# A nanobody against a cupin domain from Mycobacteriales

How can one small binder accommodate both oily side chains and exposed negative charges? This site, on an (S)-ureidoglycine aminohydrolase cupin domain-containing protein from Mycobacteriales, presents both, spread over strands and loops. Nonpolar surface favors burial, while carboxylates need water or a polar partner.

Target sequence: MTHIPAPAEMEPTPIVGATILSGEPKAAGSILYSTPDGRGTVGLFSCTPGKFRFTLEAEEFTHLLAGHIVIETDAGETIDATAGDTYILPAGQSMLIDIRETITDVYLSWSDA

Starting nanobody: QVQLVESGGGLVQAGDSLRLSCAASGRGVNNRRLGWFRQAPGKERERVASISASGGSTDYADSVKGRFTISRDNAKRTLYLQMNTLKPEDTAVYYCAAHIARFFYYWGQGTQVTVSS

This is the structural model for those sequences.
């Protein structure tokens, strides 16, 4: 059993591997838990408005706590999400990320085999 | 908890080949996606190549496809980057990386690769 208390603050982080298309998105996050085998990670994340293209290294479950984000996959599928929404993001597919209002989310990421 | 140490960088001529190595240690490192990133002066750190935990899935930046090959040996806990047909544009500090989640990685200290014309 593991209790994970709420973090006092999130650490600013560069958006490594992304191509910024507009705005100046500022990301921050906190790793809440990683499984001992390194396969799973739970974290908190925030990002201010902006548009960028990014490819996730790992598939993830995301629950949006605040803000407004629009995501378009290479296949043309679109997610338009606000607080309370939950979605699964694929690994290895380029996505267009459009943060319209500063987001805060909790996510679970798991590595592929 | 994960430690990464790159080696194999140096000064080479355009058209040459170079092989980078990364010694990876720490809990769970064999189950993590590993990669190579690079950063040229005045530029953002960019992904060069990545490889799944098993070695069965690889991805490459368009600028290096067909020239660079990523591989890993989990028994030796070592990541490799074979760089062929090097160009001056490949000049950068190359970083070994172990993916945690999203934009978060464990990073090595980097190794300089310089390609002169």
């Amino acid at each position: 059993m593991t209790h994970i208390p709420a973090p006092a603050e999130m650490e600013p982080t560069p958006i490594v591997g992304a191509t910024i298309l507009s705005g100046e998105p500022k990301a921050a996050g906190s790793i809440l838990y990683s499984t001992p085998d390194g396969r799973g990670t739970v974290g908190l994340f925030s990002c201010t408005p902006g548009k960028f293209r990014f490819t996730l290294e790992a598939e993830e479950f995301t629950h949006l706590l605040a803000g407004h984000i629009v995501i378009e996959t290479d296949a043309g599928e679109t997610i338009d999400a606000t607080a309370g929404d939950t979605y699964i993001l694929p690994a290895g597919q380029s996505m267009l990320i459009d943060i319209r209002e500063t987001i805060t989310d909790v996510y679970l990421s798991w590595s592929d085999a | 908890q994960v430690q990464l140490v790159e080696s194999g960088g140096g000064l080479v001529q355009a058209g040459d080949s170079l092989r980078l190595s990364c010694a990876a240690s720490g809990r769970g490192v064999n189950n993590r996606r590993l990669g190579w990133f690079r950063q040229a002066p005045g530029k953002e750190r960019e992904r060069v190549a990545s490889i799944s935990a098993s070695g069965g899935s690889t991805d490459y930046a368009d600028s290096v496809k067909g020239r660079f090959t990523i591989s890993r040996d989990n028994a030796k806990r070592t990541l490799y980057l074979q760089m062929n047909t090097l160009k001056p544009e490949d000049t950068a500090v190359y970083y070994c990386a172990a993916h945690i989640a999203r934009f978060f990685y464990y990073w090595g200290q980097g190794t300089q690769v310089t390609v002169s014309s």

All structures and outcomes here are predictions, untested by experiment. Residues are numbered sequentially along each chain, without an antibody numbering scheme. Each step changes the parent, meaning the best nanobody so far.

## The loop edges of the site

What does S57A/Y105L do, when binder S57 only grazes target D112 and binder Y105 lies against target E57 and hydrogen-bonds to it?

The variant is predicted to bind more weakly, so the starting design remains the parent. Neither new residue holds a steady contact, and binder R33 and R47 lose salt bridges to target D112 and E57, respectively. Removing the ring may unsettle this charged cluster, though the two changes cannot be separated.

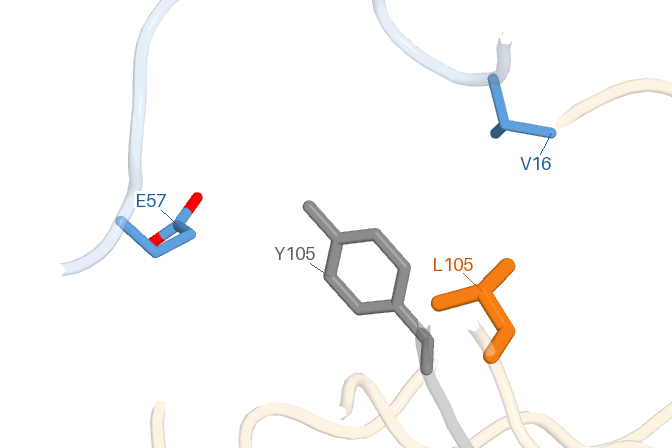
Y105L with target V16 and E57, showing the old side chain in gray, the new one in orange and target residues in blue. Throughout, dashed lines are the polar contacts of just the one model drawn; the text follows the consensus of the predictions, so the two can differ.

How does G28N/A53Y fare, given that G28 in CDR1 skims target P36, D37 and G38, and A53 in CDR2 skims target D112 and A113?

Predicted affinity rises, and this becomes the parent. N28 hydrogen-bonds to the target's P36 backbone and rests against D37 and G38. Y53 hydrogen-bonds to target R39, covers R39 and S111 through A113, and makes a backbone hydrogen bond with D112. Both larger residues plausibly fill unused space, outweighing a few contacts lost elsewhere.

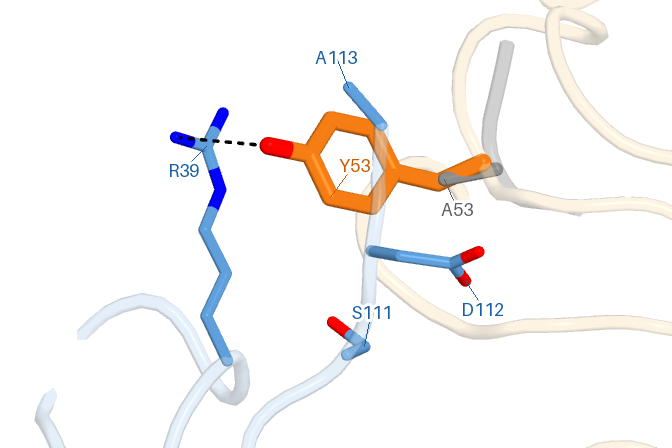
A53Y with target R39, S111, D112 and A113.

## CDR3 and the strands

A101 in CDR3 sits against target T41 and Y107; what follows from A101L?

The design scores far below the parent and is dropped. No reliable bound arrangement emerges, so there are no new contacts to read. Alanine probably occupies a space too tight for leucine.

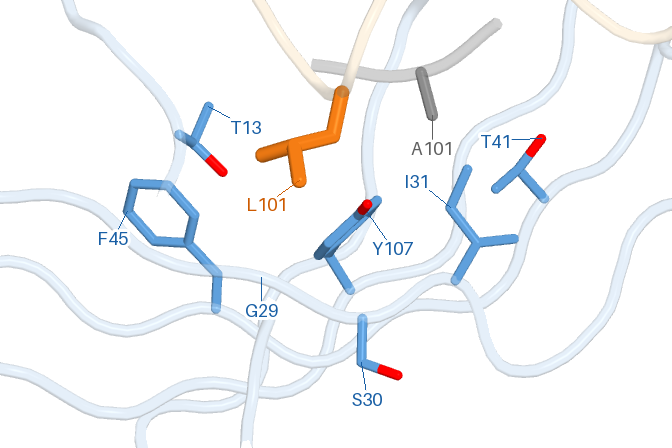
A101L among target T13, G29, I31, T41, F45 and Y107.

Binder R102 forms salt bridges with target E60 and D105, hydrogen-bonds to T62 and lies against F45 and Y107, while binder Y105 engages target E57. What comes of R102D/Y105D?

This variant is predicted to bind far more weakly and is discarded. Its placement on the target is uncertain. Both changes put negative charge where the target is already acidic, making repulsion a likely cause.

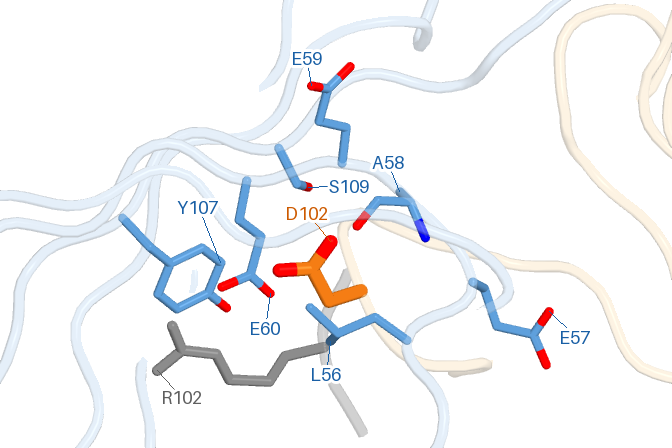
R102D laid onto the parent's pose, with target E57, E59, E60, Y107 and S109.

## CDR1, CDR2 and the target's loops

Binder N28 hydrogen-bonds to the target's P36 backbone and touches D37 and G38. What is the effect of N28T?

The score is essentially unchanged, and N28 stays. Threonine keeps the contacts with D37 and G38 without the hydrogen bond, which suggests that this bond contributes little.

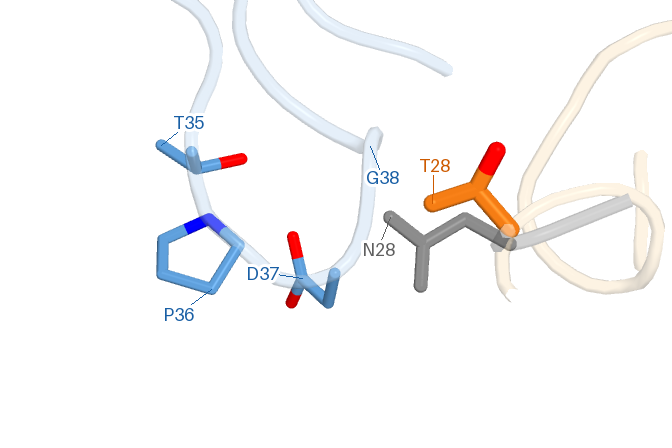
N28T beside target T35, P36, D37 and G38.

Where does S50N/Y53H land, with binder S50 hydrogen-bonded to target E57 and binder Y53 spanning target R39 and S111 through A113?

Predicted affinity falls sharply, and the parent stands. N50 hardly reaches E57, and H53 retains only A113. Binder R33 also loses its salt bridges to target E57 and D112, and binder N31 its backbone bond to S111. The smaller ring and bulkier N50 may both disturb this network.

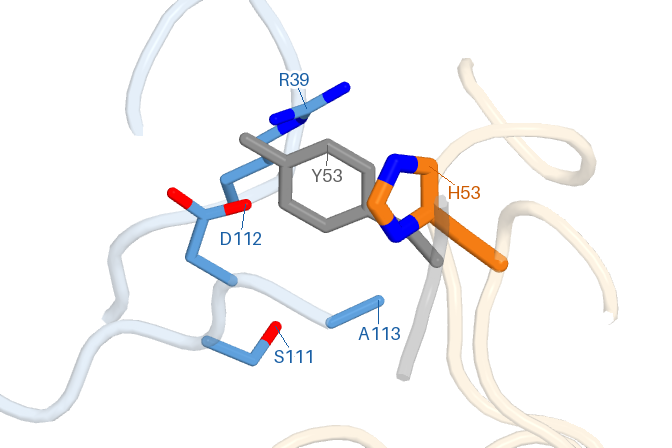
Y53H with target R39, S111, D112 and A113.

D59 in CDR2 makes only glancing contact with target G92. How does D59R compare?

It is predicted to bind more tightly and becomes the parent. R59 forms salt bridges with target E57 and D112, hydrogen-bonds to the E57 backbone and lies along A91 and G92. A long cation in place of an acid evidently suits this negative patch, even though binder Y105 gives up its hydrogen bond to E57.

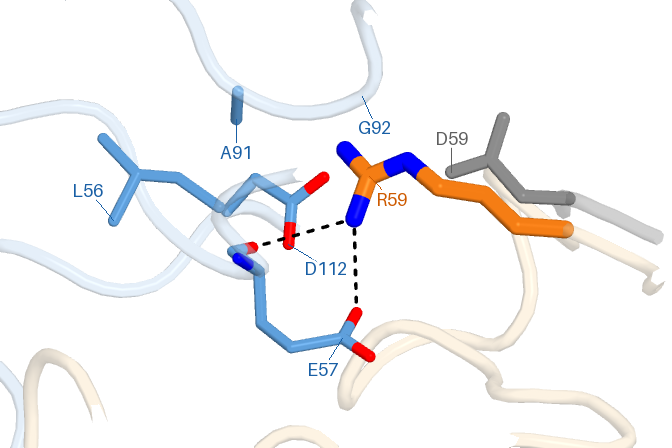
D59R with target L56, E57, A91, G92 and D112.

## The nonpolar patch

F103 in CDR3 nestles among target I15, F45, F52 and F54. What happens with F103I?

The two designs score about level, so F103 is kept. Isoleucine retains I15, F45 and F54 and trades F52 for T13, while binder R102 and F104 gain contacts. Nonpolar bulk seems to matter more here than an aromatic ring.

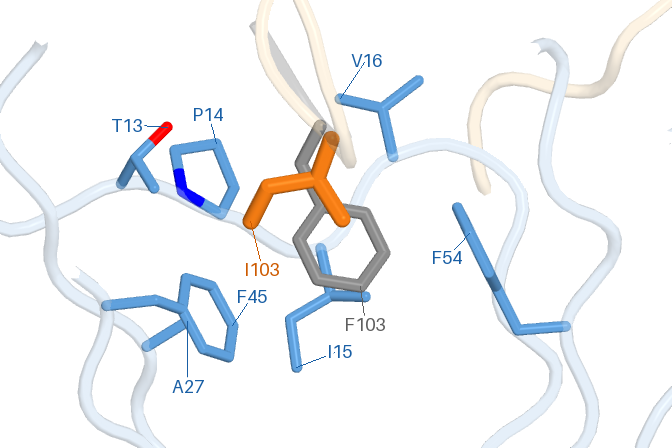
F103I with target T13, I15, V16, F45 and F54.

Binder R59 bridges target E57 and D112, and binder F104 rests against target T13, G29 and I31. What does R59D/F104H bring?

Predicted affinity hardly moves, and the parent is retained. D59 lacks the salt bridges, and H104 keeps T13 and I31. Binder Y105 regains its bond to target E57, and binder R47 picks up target T55. These gains might compensate, but the contacts do not clearly explain why undoing D59R costs nothing evident here.

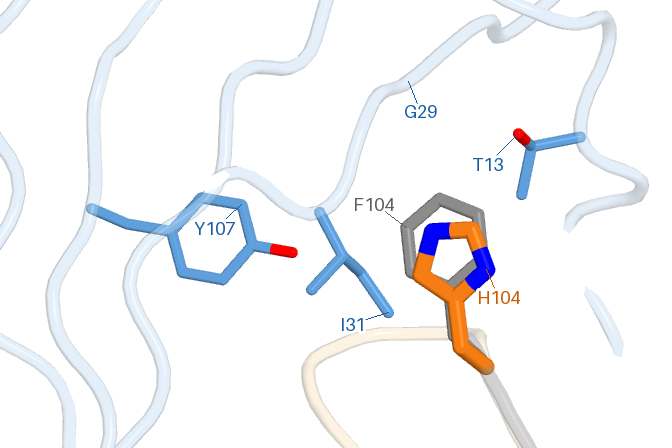
F104H with target T13, G29, I31 and Y107.

## CDR2 and the end of the target chain

What does G56S do at a binder position that just brushes target A113?

It scores on a par with the parent and is not adopted. Serine adds a hydrogen bond to the A113 backbone, but such a peripheral bond probably does little more than replace one to water.

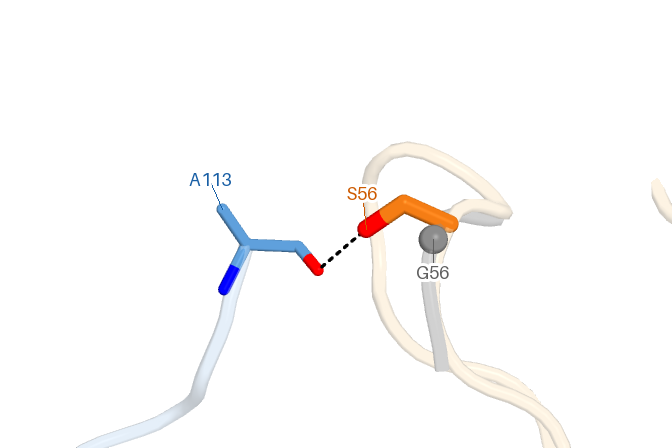
G56S next to target A113.

Binder S52 touches target D112 and hydrogen-bonds to the A113 backbone. How does S52K turn out?

The variant is inferior by the score, so serine stays. Lysine forms a salt bridge with D112, but the bond to A113 goes. Binder R33 loses its own bridge to D112, and binder N31 and Y53 lose contacts with target S111 and R39, respectively. The long side chain appears to displace an existing partner and crowd its neighbors.

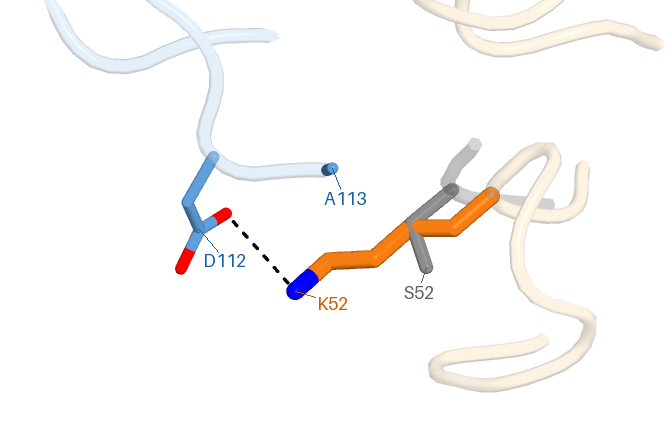
S52K with target D112 and A113.

Binder G56 still only brushes target A113; what about G56M?

Predicted binding is much the same, and glycine remains. Methionine makes no more than slight contact with A113. Together with the serine result, this suggests an exposed, permissive position.

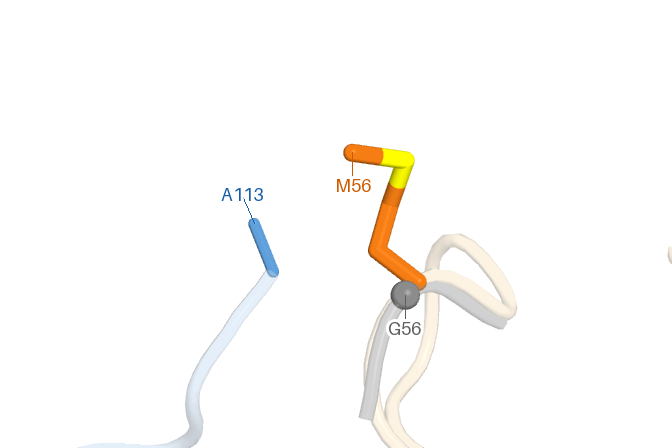
G56M next to target A113.

## Across the CDR loops

Binder S50 hydrogen-bonds to target E57, and binder R102 pairs with target E60 and D105 while contacting T62, F45 and Y107. What results from S50G/R102S?

Predicted affinity falls, and neither change is kept. G50 has no lasting contact. S102 hydrogen-bonds to E60 and touches Y107 but forms no salt bridges, and binder S54 and F104 each lose a contact. Lost charge pairing is a plausible cause, though the missing S50 hydroxyl may share the cost.

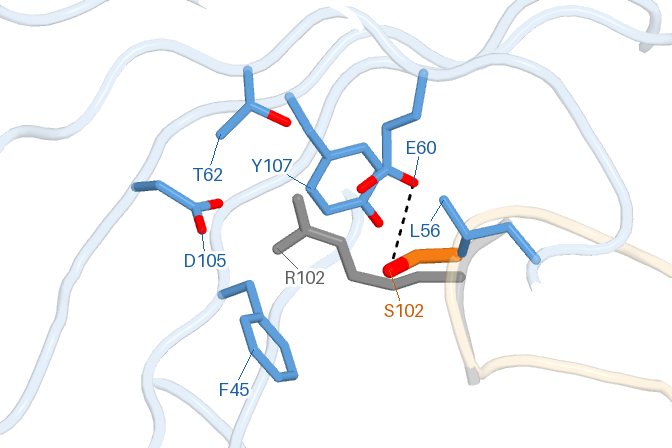
R102S with target F45, E60, T62, D105 and Y107.

How does R27K/S57D compare, when binder R27 lightly touches target P36 and binder S57 lightly touches target D112 and A113?

It scores about the same, leaving the parent in place. K27 makes no steady contact, and binder D57 sits near the like charge of target D112. Water may screen that repulsion at the rim of the interface.

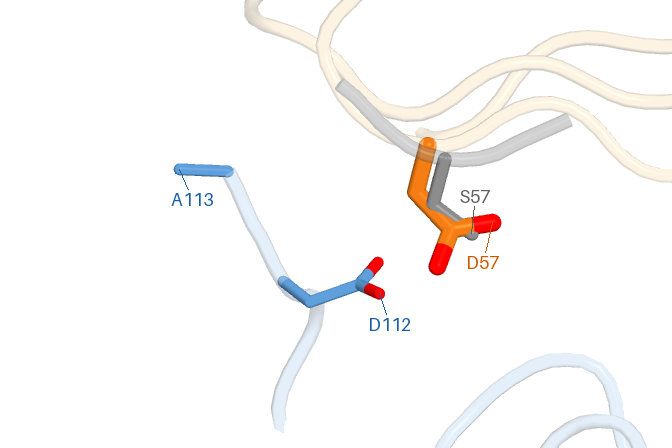
S57D beside target D112 and A113.

What does A101Y do where the binder's alanine meets target T41 and Y107?

The design is predicted to bind far more weakly and is set aside. The nanobody shifts, with Y101 now touching target T13 and F45 and hydrogen-bonding to T13 and the G29 backbone. Binder E44 gains a salt bridge to target R53, but binder N28 loses its hold on target P36 through G38. As with leucine, the side chain is probably too large for the original space.

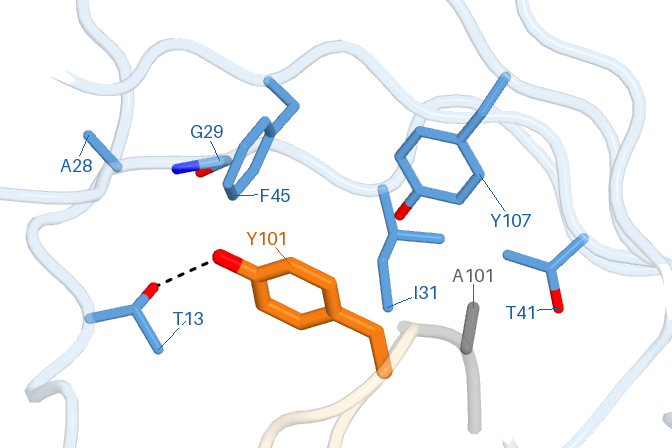
A101Y among target T13, G29, I31, T41, F45 and Y107.

Binder S54 touches target A113 and hydrogen-bonds to its backbone, and binder Y105 lies against target E57. What follows from S54R/Y105F?

Predicted affinity holds about steady, and the parent is kept. R54 still touches A113, whose backbone now bonds to that of binder G56, and F105 still lies against E57. The ring at binder position 105 thus appears sufficient without its hydroxyl in this parent.

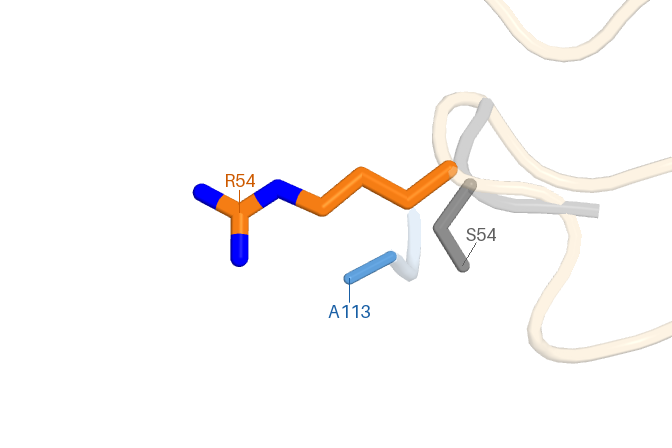
S54R next to target A113.

## What this target wants

The best design carries G28N/A53Y/D59R. It is superior to the start by the score, and its interface is predicted with confidence.

Final nanobody: QVQLVESGGGLVQAGDSLRLSCAASGRNVNNRRLGWFRQAPGKERERVASISYSGGSTRYADSVKGRFTISRDNAKRTLYLQMNTLKPEDTAVYYCAAHIARFFYYWGQGTQVTVSS

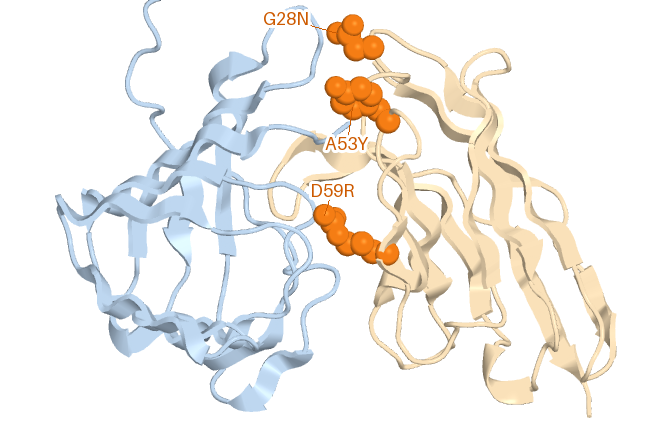
The final complex, with the target in pale blue, the binder in pale orange and the side chains that differ from the start as orange spheres.

On the target's strands, the predictions favor a small residue at binder position 101, arginine at 102 facing target E60 and D105, and nonpolar bulk at 103. A ring at 104 covers target T13 and I31, while binder F37 and W107 flank target V16.

Around target E57 and D112, they favor positive partners: binder R33 and R47, joined by R59, whose benefit may depend on context. Serines at binder positions 50 and 52 and a ring at 105 appear to support this cluster. Binder Y53 and asparagine or threonine at 28 cover the neighboring loops, although changes at 28, 50, 53 and 105 were mostly tested in pairs. Binder positions 27, 54, 56 and 57 look tolerant.

The predictions argue against bulk at 101, against acids placed together at 102 and 105, and against adding a salt bridge, as at 52, at the expense of contacts already in place.